Biochemist: The target is lipoprotein LppJ from Mycobacterium asiaticum.

Target sequence: MGAIFVSVDRLHATPADALSRADNVSDEQSRAQAVGAAGRVVDVAGLRPTTAGYLLMSCGGHEDPPYQGAIHLTFALPTEQRADTYFQTVAAALRSDGWIEGLPPGGHAYGSTLSKDGVTVILYRHDDNPGLGVLRLYGECRNTNDHRNDATGWVDVTSQVGLGR

Starting nanobody sequence: QVQLQESGGGLVQAGGSLRLSCAASGTFISVNSAGWYRQAPGKEREFVATIDFFGSIYYADSVKGRFTISRDNAKNTVYLQMNSLKPEDTAVYYCAVRHWWRDDTRYWGQGTQVTVSS

Backbone model:
């Protein structure tokens, strides 16, 4: 009784804090991971980005910690190449850079999902703008800082993922 | 909760103009994508125009040069100015906000009827 009770109290109060500390990253580290990985993908796949936004996004979709860095990026599709062939080329370039392809995303044209080093990318043809592709990127779910009361929205990081970075 | 309220629809003669408004609550248009879609009887809902969270604008080919999307961030409202209206523009027009979050959810208004008579 006493050992179990004392262990539960210490685990409840202390082990969660210790685990949280061991895994926690700062807001800037979350952003650096997501922006850095997006820039690498742009370079490896030869994308022509048109916009890129960054958001510190709840991993569970409920505004609650933990959080991960997220990128929403649009890129121009070449006019001289079939879109399906182009997306296959993009996925192949990422696989050659060590990304592991998973199941394609449902509901999107020419979609691929790939993962590397805890980062996931999803890419597909834009639903409304057929001349554009969409890349969505999710960093590691390791940021335990509390942002439940923050007013947050997408921050422009276009200059940080394309030419001139 | 996200709520979108369209207004400004009605009956107009061909060649006329209408201005649609969509007031948003529970979300901020300034940091999300917002747009207009339409559905004519017996047809699929179709894209009309969007303005993204950085102000980039895209139009469907069928409305380019006639329709203009804009927003007023202080009023949290998105607009569609529709000029040179044609009978084929007759539809229910829906406002939408797309957060581009994990679930990629679009939130829809209830729609406003636009009827263009010859």
């Amino acid at each position: 009784m006493g050992a179990i009770f004392v262990s539960v109290d210490r685990l409840h109060a202390t082990p969660a804090d210790a685990l949280s500390r061991a895994d926690n990253v700062s807001d800037e580290q979350s952003r650096a991971q997501a922006v850095g990985a997006a820039g690498r993908v742009v370079d490896v796949a030869g994308l022509r980005p048109t916009t890129a936004g960054y958001l510190l996004m709840s991993c569970g979709g409920h505004e609650d910690p933990p959080y991960q860095g997220a990128i929403h990026l649009t890129f121009a599709l070449p006019t001289e190449q079939r879109a399906d062939t182009y997306f296959q080329t993009v996925a192949a370039a990422l696989r050659s850079d060590g990304w592991i392809e998973g199941l394609p995303p449902g509901g999107h044209a020419y979609g691929s999902t790939l993962s590397k080093d805890g980062v996931t990318v999803i890419l597909y043809r834009h639903d409304d703008n057929p001349g554009l592709g969409v890349l969505r990127l999710y960093g590691e779910c390791r940021n335990t800082n509390d942002h439940r009361n923050d007013a947050t929205g997408w921050v422009d990081v276009t200059s940080q993922v394309g030419l001139g970075r | 909760q996200v709520q979108l309220q369209e207004s400004g629809g009605g009956l107009v003669q061909a060649g006329g103009s209408l201005r649609l408004s969509c007031a948003a609550s529970g979300t901020f248009i300034s940091v999300n994508s917002a747009g207009w879609y339409r559905q004519a009887p017996g047809k699929e809902r179709e894209f009309v125009a969007t303005i993204d969270f950085f102000g980039s604008i895209y139009y469907a080919d069928s409305v380019k040069g006639r329709f203009t999307i804009s927003r007023d961030n202080a009023k949290n409202t998105v607009y569609l100015q529709m000029n040179s209206l044609k009978p084929e523009d007759t539809a229910v027009y829906y406002c939408a906000v797309r957060h581009w979050w994990r679930d990629d959810t679009r939130y829809w208004g209830q729609g406003t009827q636009v009827t263009v008579s010859s």

Structural biologist: All structures and binding effects here are computed rather than measured, and may be mistaken.

Biochemist: Numbering each chain sequentially, what does R102Q in the nanobody's CDR3 do?

Structural biologist: Predicted affinity falls sharply. The arginine lies against target M57 and C59 and hydrogen-bonds to Q68 and the backbone of S58 and C59. Shorter, neutral glutamine may be unable to sustain that network, though the variant has no reliable pose to inspect.

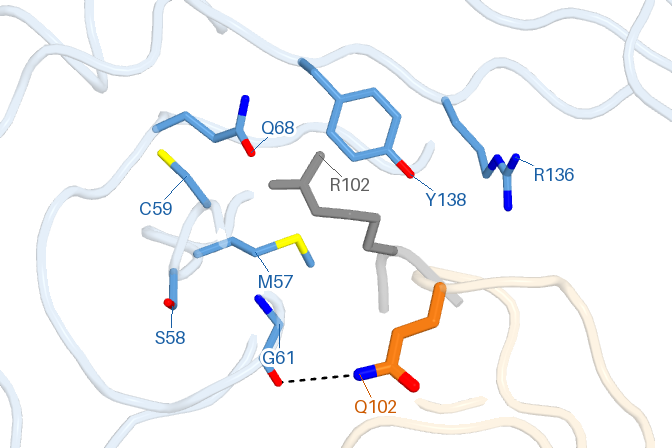
R102Q near target M57, S58, C59 and Q68, with the old side chain gray, the new one orange and target residues blue. Only one of the repeated predictions is pictured each time, with dashes for its possible hydrogen bonds; only those that persist from model to model count as bonds in the text.

Biochemist: What about F53P in CDR2?

Structural biologist: It is predicted to be damaging. Phenylalanine touches target H72 and W154, while proline keeps only W154. Binder F54, W100 and W101 also lose contacts, suggesting that the disturbance spreads in this setting.

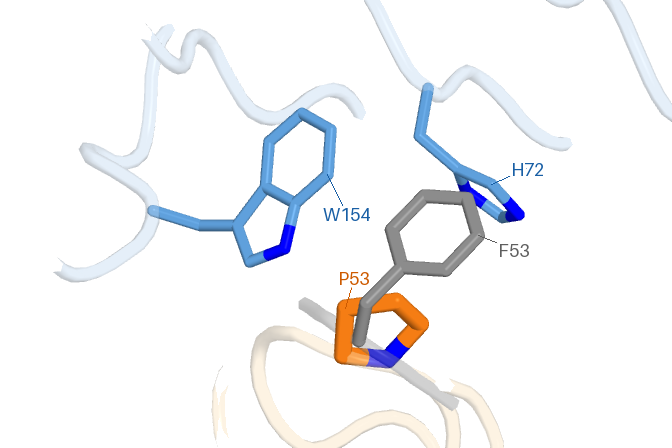
F53P beside target H72 and W154, with the old binder laid onto the new pose.

Biochemist: And D104Y in CDR3?

Structural biologist: Predicted affinity drops steeply. The aspartate forms a salt bridge with target R136, although it also sits near the like-charged D127. Tyrosine removes the charge and adds bulk, but without a dependable pose the cause stays open.

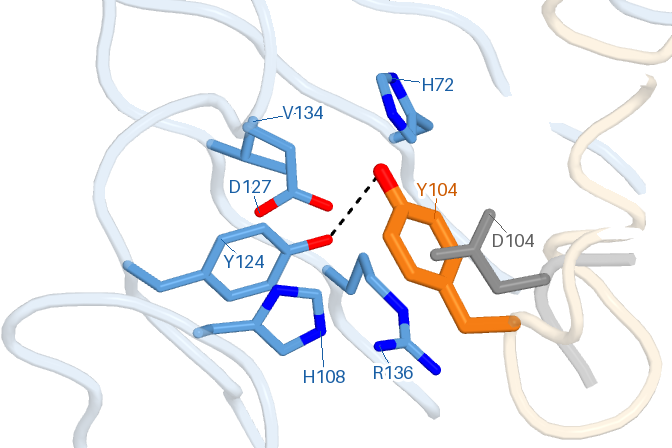
D104Y with target H108, D127 and R136.

Biochemist: Suppose D52L in CDR2 is combined with R106Y in CDR3.

Structural biologist: The pair is predicted to be severely damaging. Binder D52 only grazes target T51, whereas R106 forms salt bridges with target D127 and D128. Losing that charge is a plausible cause, but the pose is uncertain and neither mutation is isolated.

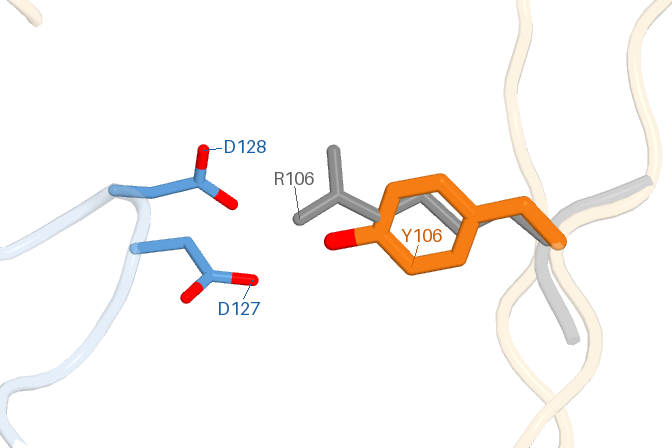
R106Y near target D127 and D128, with the variant laid onto the earlier pose.

Biochemist: How do R98H and D104G, both in CDR3, fare together?

Structural biologist: There is a large fall in predicted affinity, and no convincing pose emerges. Binder R98 pairs with target D127 and D128, and binder D104 with target R136. Mostly neutral histidine and flexible glycine would give up both pairings, though either mutation could dominate.

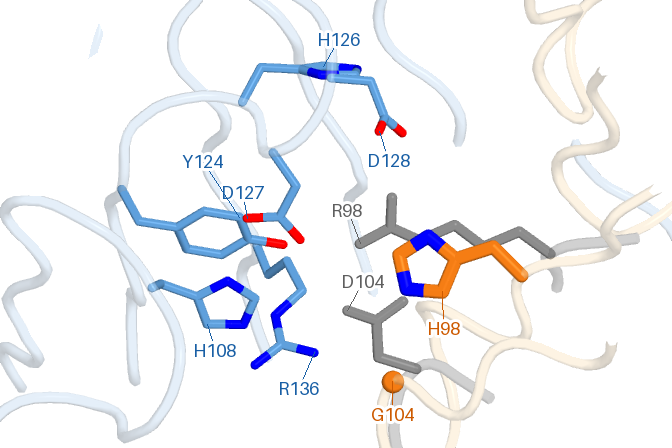
R98H and D104G with target D127, D128 and R136.

Biochemist: What happens with Y58L in CDR2?

Structural biologist: Predicted affinity falls a long way. The tyrosine rests against target N129, and the leucine variant cannot be placed with confidence. That modest contact hardly explains so large an effect.

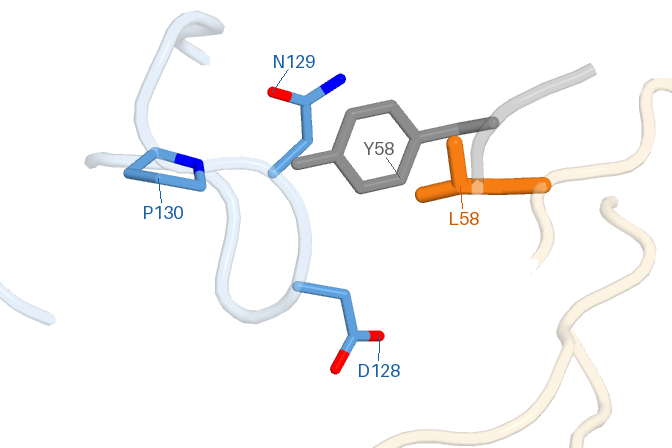
Y58L near target D128, N129 and P130.

Biochemist: And V31N in CDR1?

Structural biologist: It is predicted to be highly damaging. Valine sits against target G153. Polar asparagine may be costly to bury there, but the model offers no trustworthy pose to check.

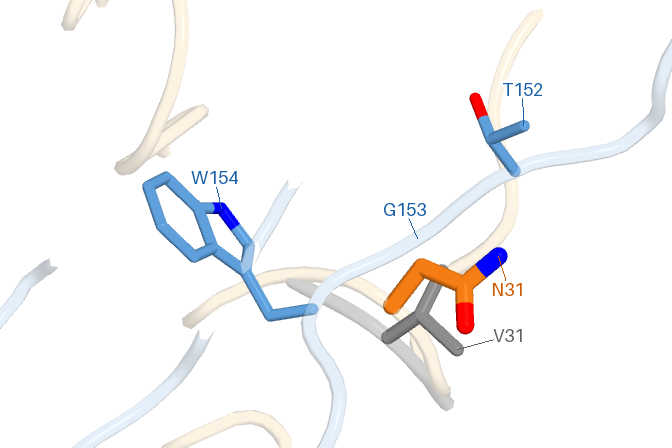
V31N near target G153 and W154, with the variant laid onto the earlier pose.

Biochemist: What about V31L together with F54L in CDR2?

Structural biologist: Predicted affinity rises, and this becomes the baseline. Binder residue 31 trades its contact with target G153 for a backbone hydrogen bond to W154. Binder L54 keeps target G53, W154 and D156 but leaves T51, A52 and V155. Elsewhere, binder R98 loses target D128, and binder W100 loses V134. The leucines may seat the loops better around target W154, though neither can take the credit alone.

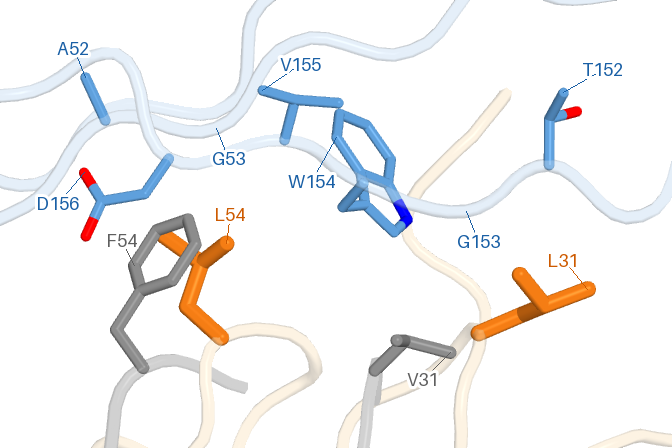
V31L and F54L with target G53, G153, W154 and D156.

Biochemist: On that baseline, what does R102F do?

Structural biologist: Predicted affinity falls. The arginine's hydrogen bonds to target C59 and R136 give way to a phenylalanine contact with S7. The pose shifts, and binder L54, Y58 and D104 lose contacts. An aromatic ring seems a poor substitute for a long hydrogen-bond donor.

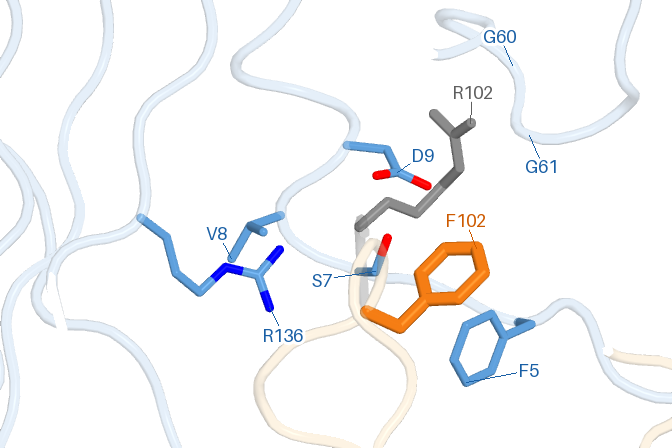
R102F near target F5, S7 and R136.

Biochemist: And R98K with R102S?

Structural biologist: Together they are predicted to be damaging. Lysine keeps the salt bridge to target D127, but serine loses the arginine's hydrogen bonds and only brushes target R136. The binder shifts, rearranging the packing of its L54, W100 and W101. Either mutation could contribute.

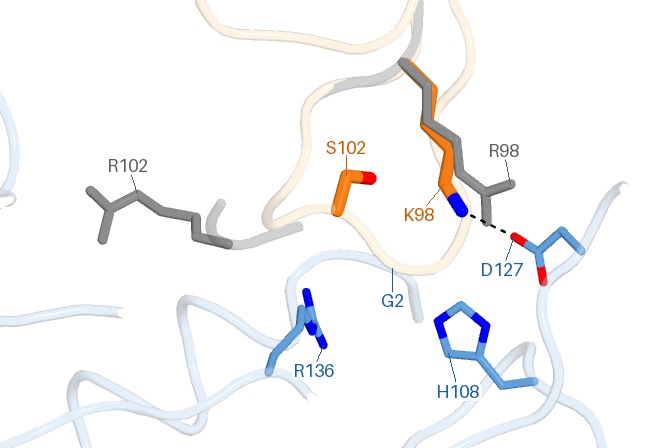
R98K and R102S with target D127 and R136, the old binder laid onto the new pose.

Biochemist: How does W101L in CDR3 fare?

Structural biologist: It is predicted to be advantageous and joins the baseline. Tryptophan touches target M57 and makes a backbone hydrogen bond to Y138. Leucine keeps both and also nestles against A70, I71, H72, R136, Y138 and W154. Binder W100 gains target Y124, H126 and V134, although binder L54 and Y58 lose contacts. The smaller side chain probably settles more closely onto the target's strands.

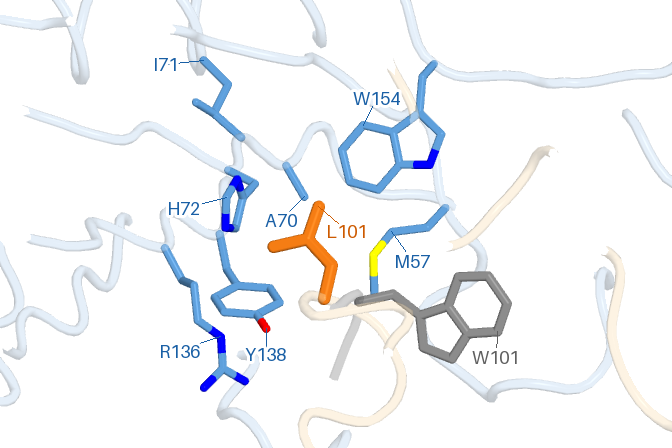
W101L among target M57, A70, H72, R136, Y138 and W154.

Biochemist: What about Y58R with R102V?

Structural biologist: Predicted affinity falls heavily. Binder residue 58 goes from grazing target T51 to having no stable contact. Binder R102 pairs with target E63 in this baseline, whereas valine merely skims M57. The binder's framework residues Y37 and F47 also lose target D128, so the damage appears widespread and cannot be assigned to one mutation.

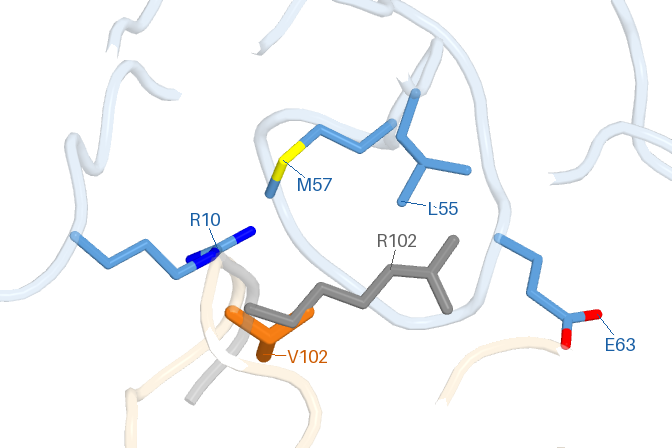
R102V near target M57 and E63.

Biochemist: And R102S with R106Y?

Structural biologist: That combination is predicted to be very damaging. The arginines' salt bridges to target E63, D127 and D128 vanish, leaving only glancing contacts and a shifted pose. Removing both positive charges probably suits these acidic patches poorly.

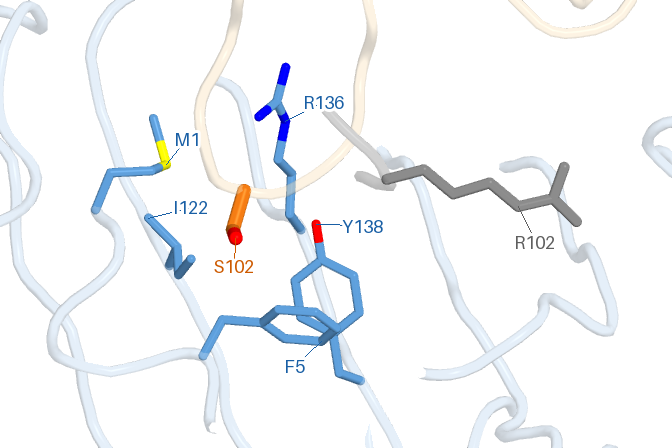
R102S near target R136 and Y138, with the old binder laid onto the new pose.

Biochemist: What does D103V in CDR3 do?

Structural biologist: Predicted affinity drops markedly, although neither side chain makes a lasting contact with the target. The pose moves, binder L31 loses its hydrogen bond to target W154, and binder W100 exchanges target Y124 and H126 for W154. The aspartate may help shape the loop, but its contacts give no explanation.

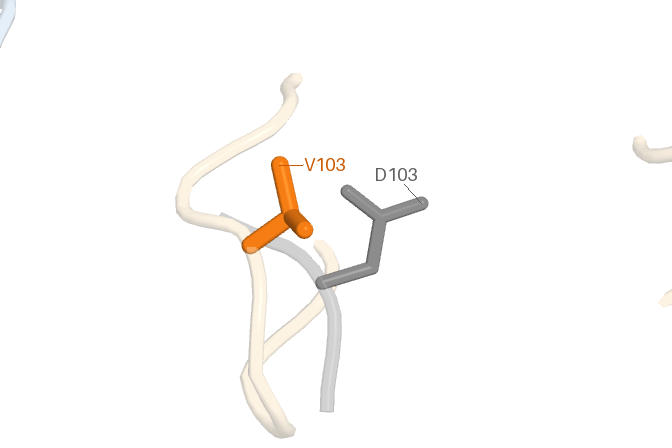
D103V, with the old binder laid onto the new pose and no target residue close enough to draw.

Biochemist: What about R98K alone?

Structural biologist: It is predicted to be strongly damaging. Arginine pairs with target D127, while lysine here finds no steady partner, and binder W100 and D104 lose packing. Lysine does reach D127 in the earlier double mutant, yet that also fares worse, so arginine's broader, forked tip may matter beyond its charge.

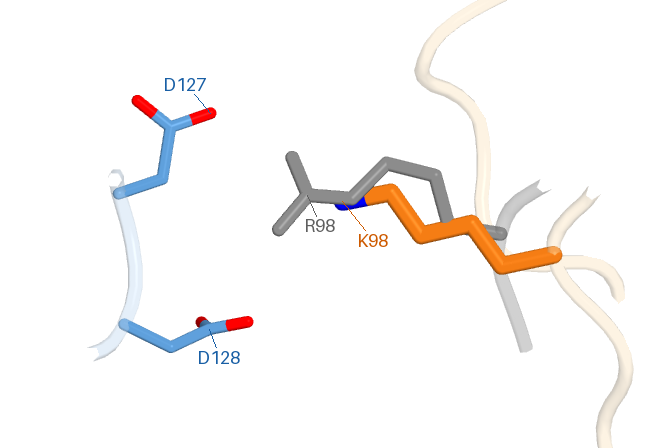
R98K beside target D127 and D128.

Biochemist: And F53P on the current baseline?

Structural biologist: This time predicted affinity rises, and the mutation is carried forward. Proline again keeps target W154 and loses H72. Now, however, binder Y58 gains target N129, binder L101 gains L55, and binder W100 trades Y124, H126 and V134 for W154. The backgrounds differ by the leucines at binder positions 31, 54 and 101, which may let a compact, rigid residue fit.

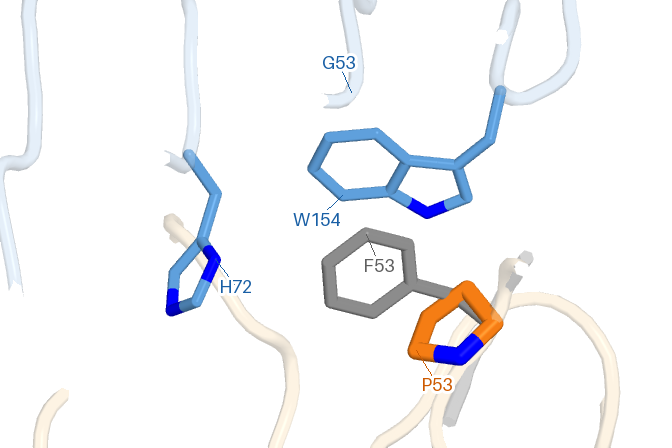
F53P with target G53, H72 and W154.

Biochemist: How does L54N fare beside that proline?

Structural biologist: Predicted affinity falls substantially. Leucine lies against target D156, whereas asparagine scarcely reaches T51. Binder W100 gains a hydrogen bond to target H72, but binder L31 loses its bond to W154. Nonpolar packing here may help hold both CDR1 and CDR2 in place.

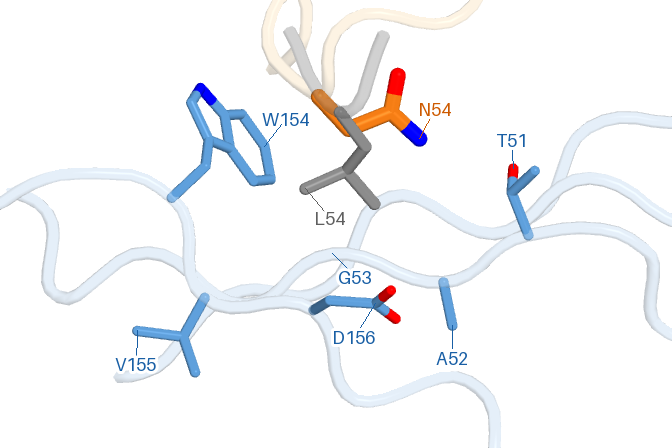
L54N near target T51, W154 and D156.

Biochemist: And D104P?

Structural biologist: It is predicted to be tolerated, with about the same affinity, and the baseline stays. The salt bridge to target R136 gives way to faint contacts with H108 and R136. That bridge therefore seems dispensable here. Given the earlier tyrosine and glycine variants, size or loop geometry may matter more, although their background differs.

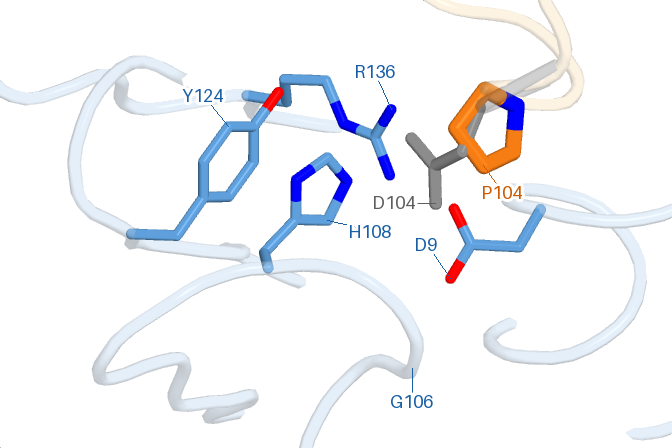
D104P near target H108 and R136.

Biochemist: Which design comes out best overall?

Structural biologist: The one carrying V31L, F53P, F54L and W101L. Its predicted affinity is far above the starting design's, and its interface is modelled with confidence.

Final sequence: QVQLQESGGGLVQAGGSLRLSCAASGTFISLNSAGWYRQAPGKEREFVATIDPLGSIYYADSVKGRFTISRDNAKNTVYLQMNSLKPEDTAVYYCAVRHWLRDDTRYWGQGTQVTVSS

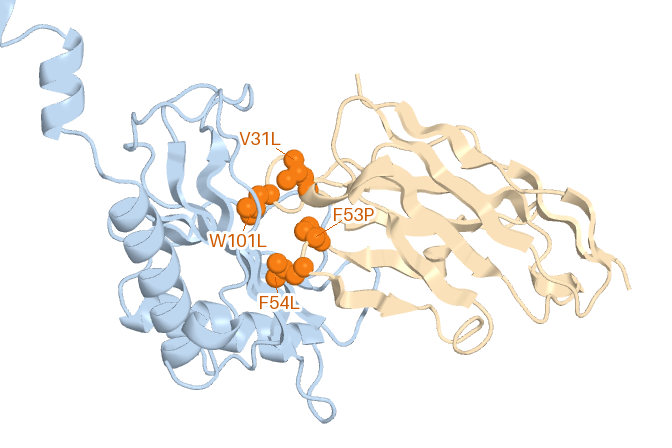
The final complex, with the target pale blue, the binder pale orange and side chains that differ from the start as orange spheres.

Biochemist: So what does this target want from a binder?

Structural biologist: The predictions favor close nonpolar packing around target W154 and the nearby strands. Binder L101 fits against target L55, M57, A70, H72, R136, Y138 and W154, with binder W100 alongside. Leucines at binder positions 31 and 54 are favored as a pair, supplying a backbone hydrogen bond to target W154 and packing against D156. Proline at binder position 53 helps only in the leucine-bearing background.

They also favor arginines at binder positions 98 and 106, facing target D127 and D128, and at 102, beside target M57 and the S58 backbone. The evidence for 106 comes only from paired mutations. Binder Y37 and F47 rest on target D128, and binder Y58 on N129 and L132.

The predictions argue against replacing those arginines, even with lysine at 98, and against asparagine at binder positions 31 or 54, leucine at 58, valine at 103 or tyrosine at 104. Binder position 104 appears to accept either aspartate, paired with target R136, or a compact proline.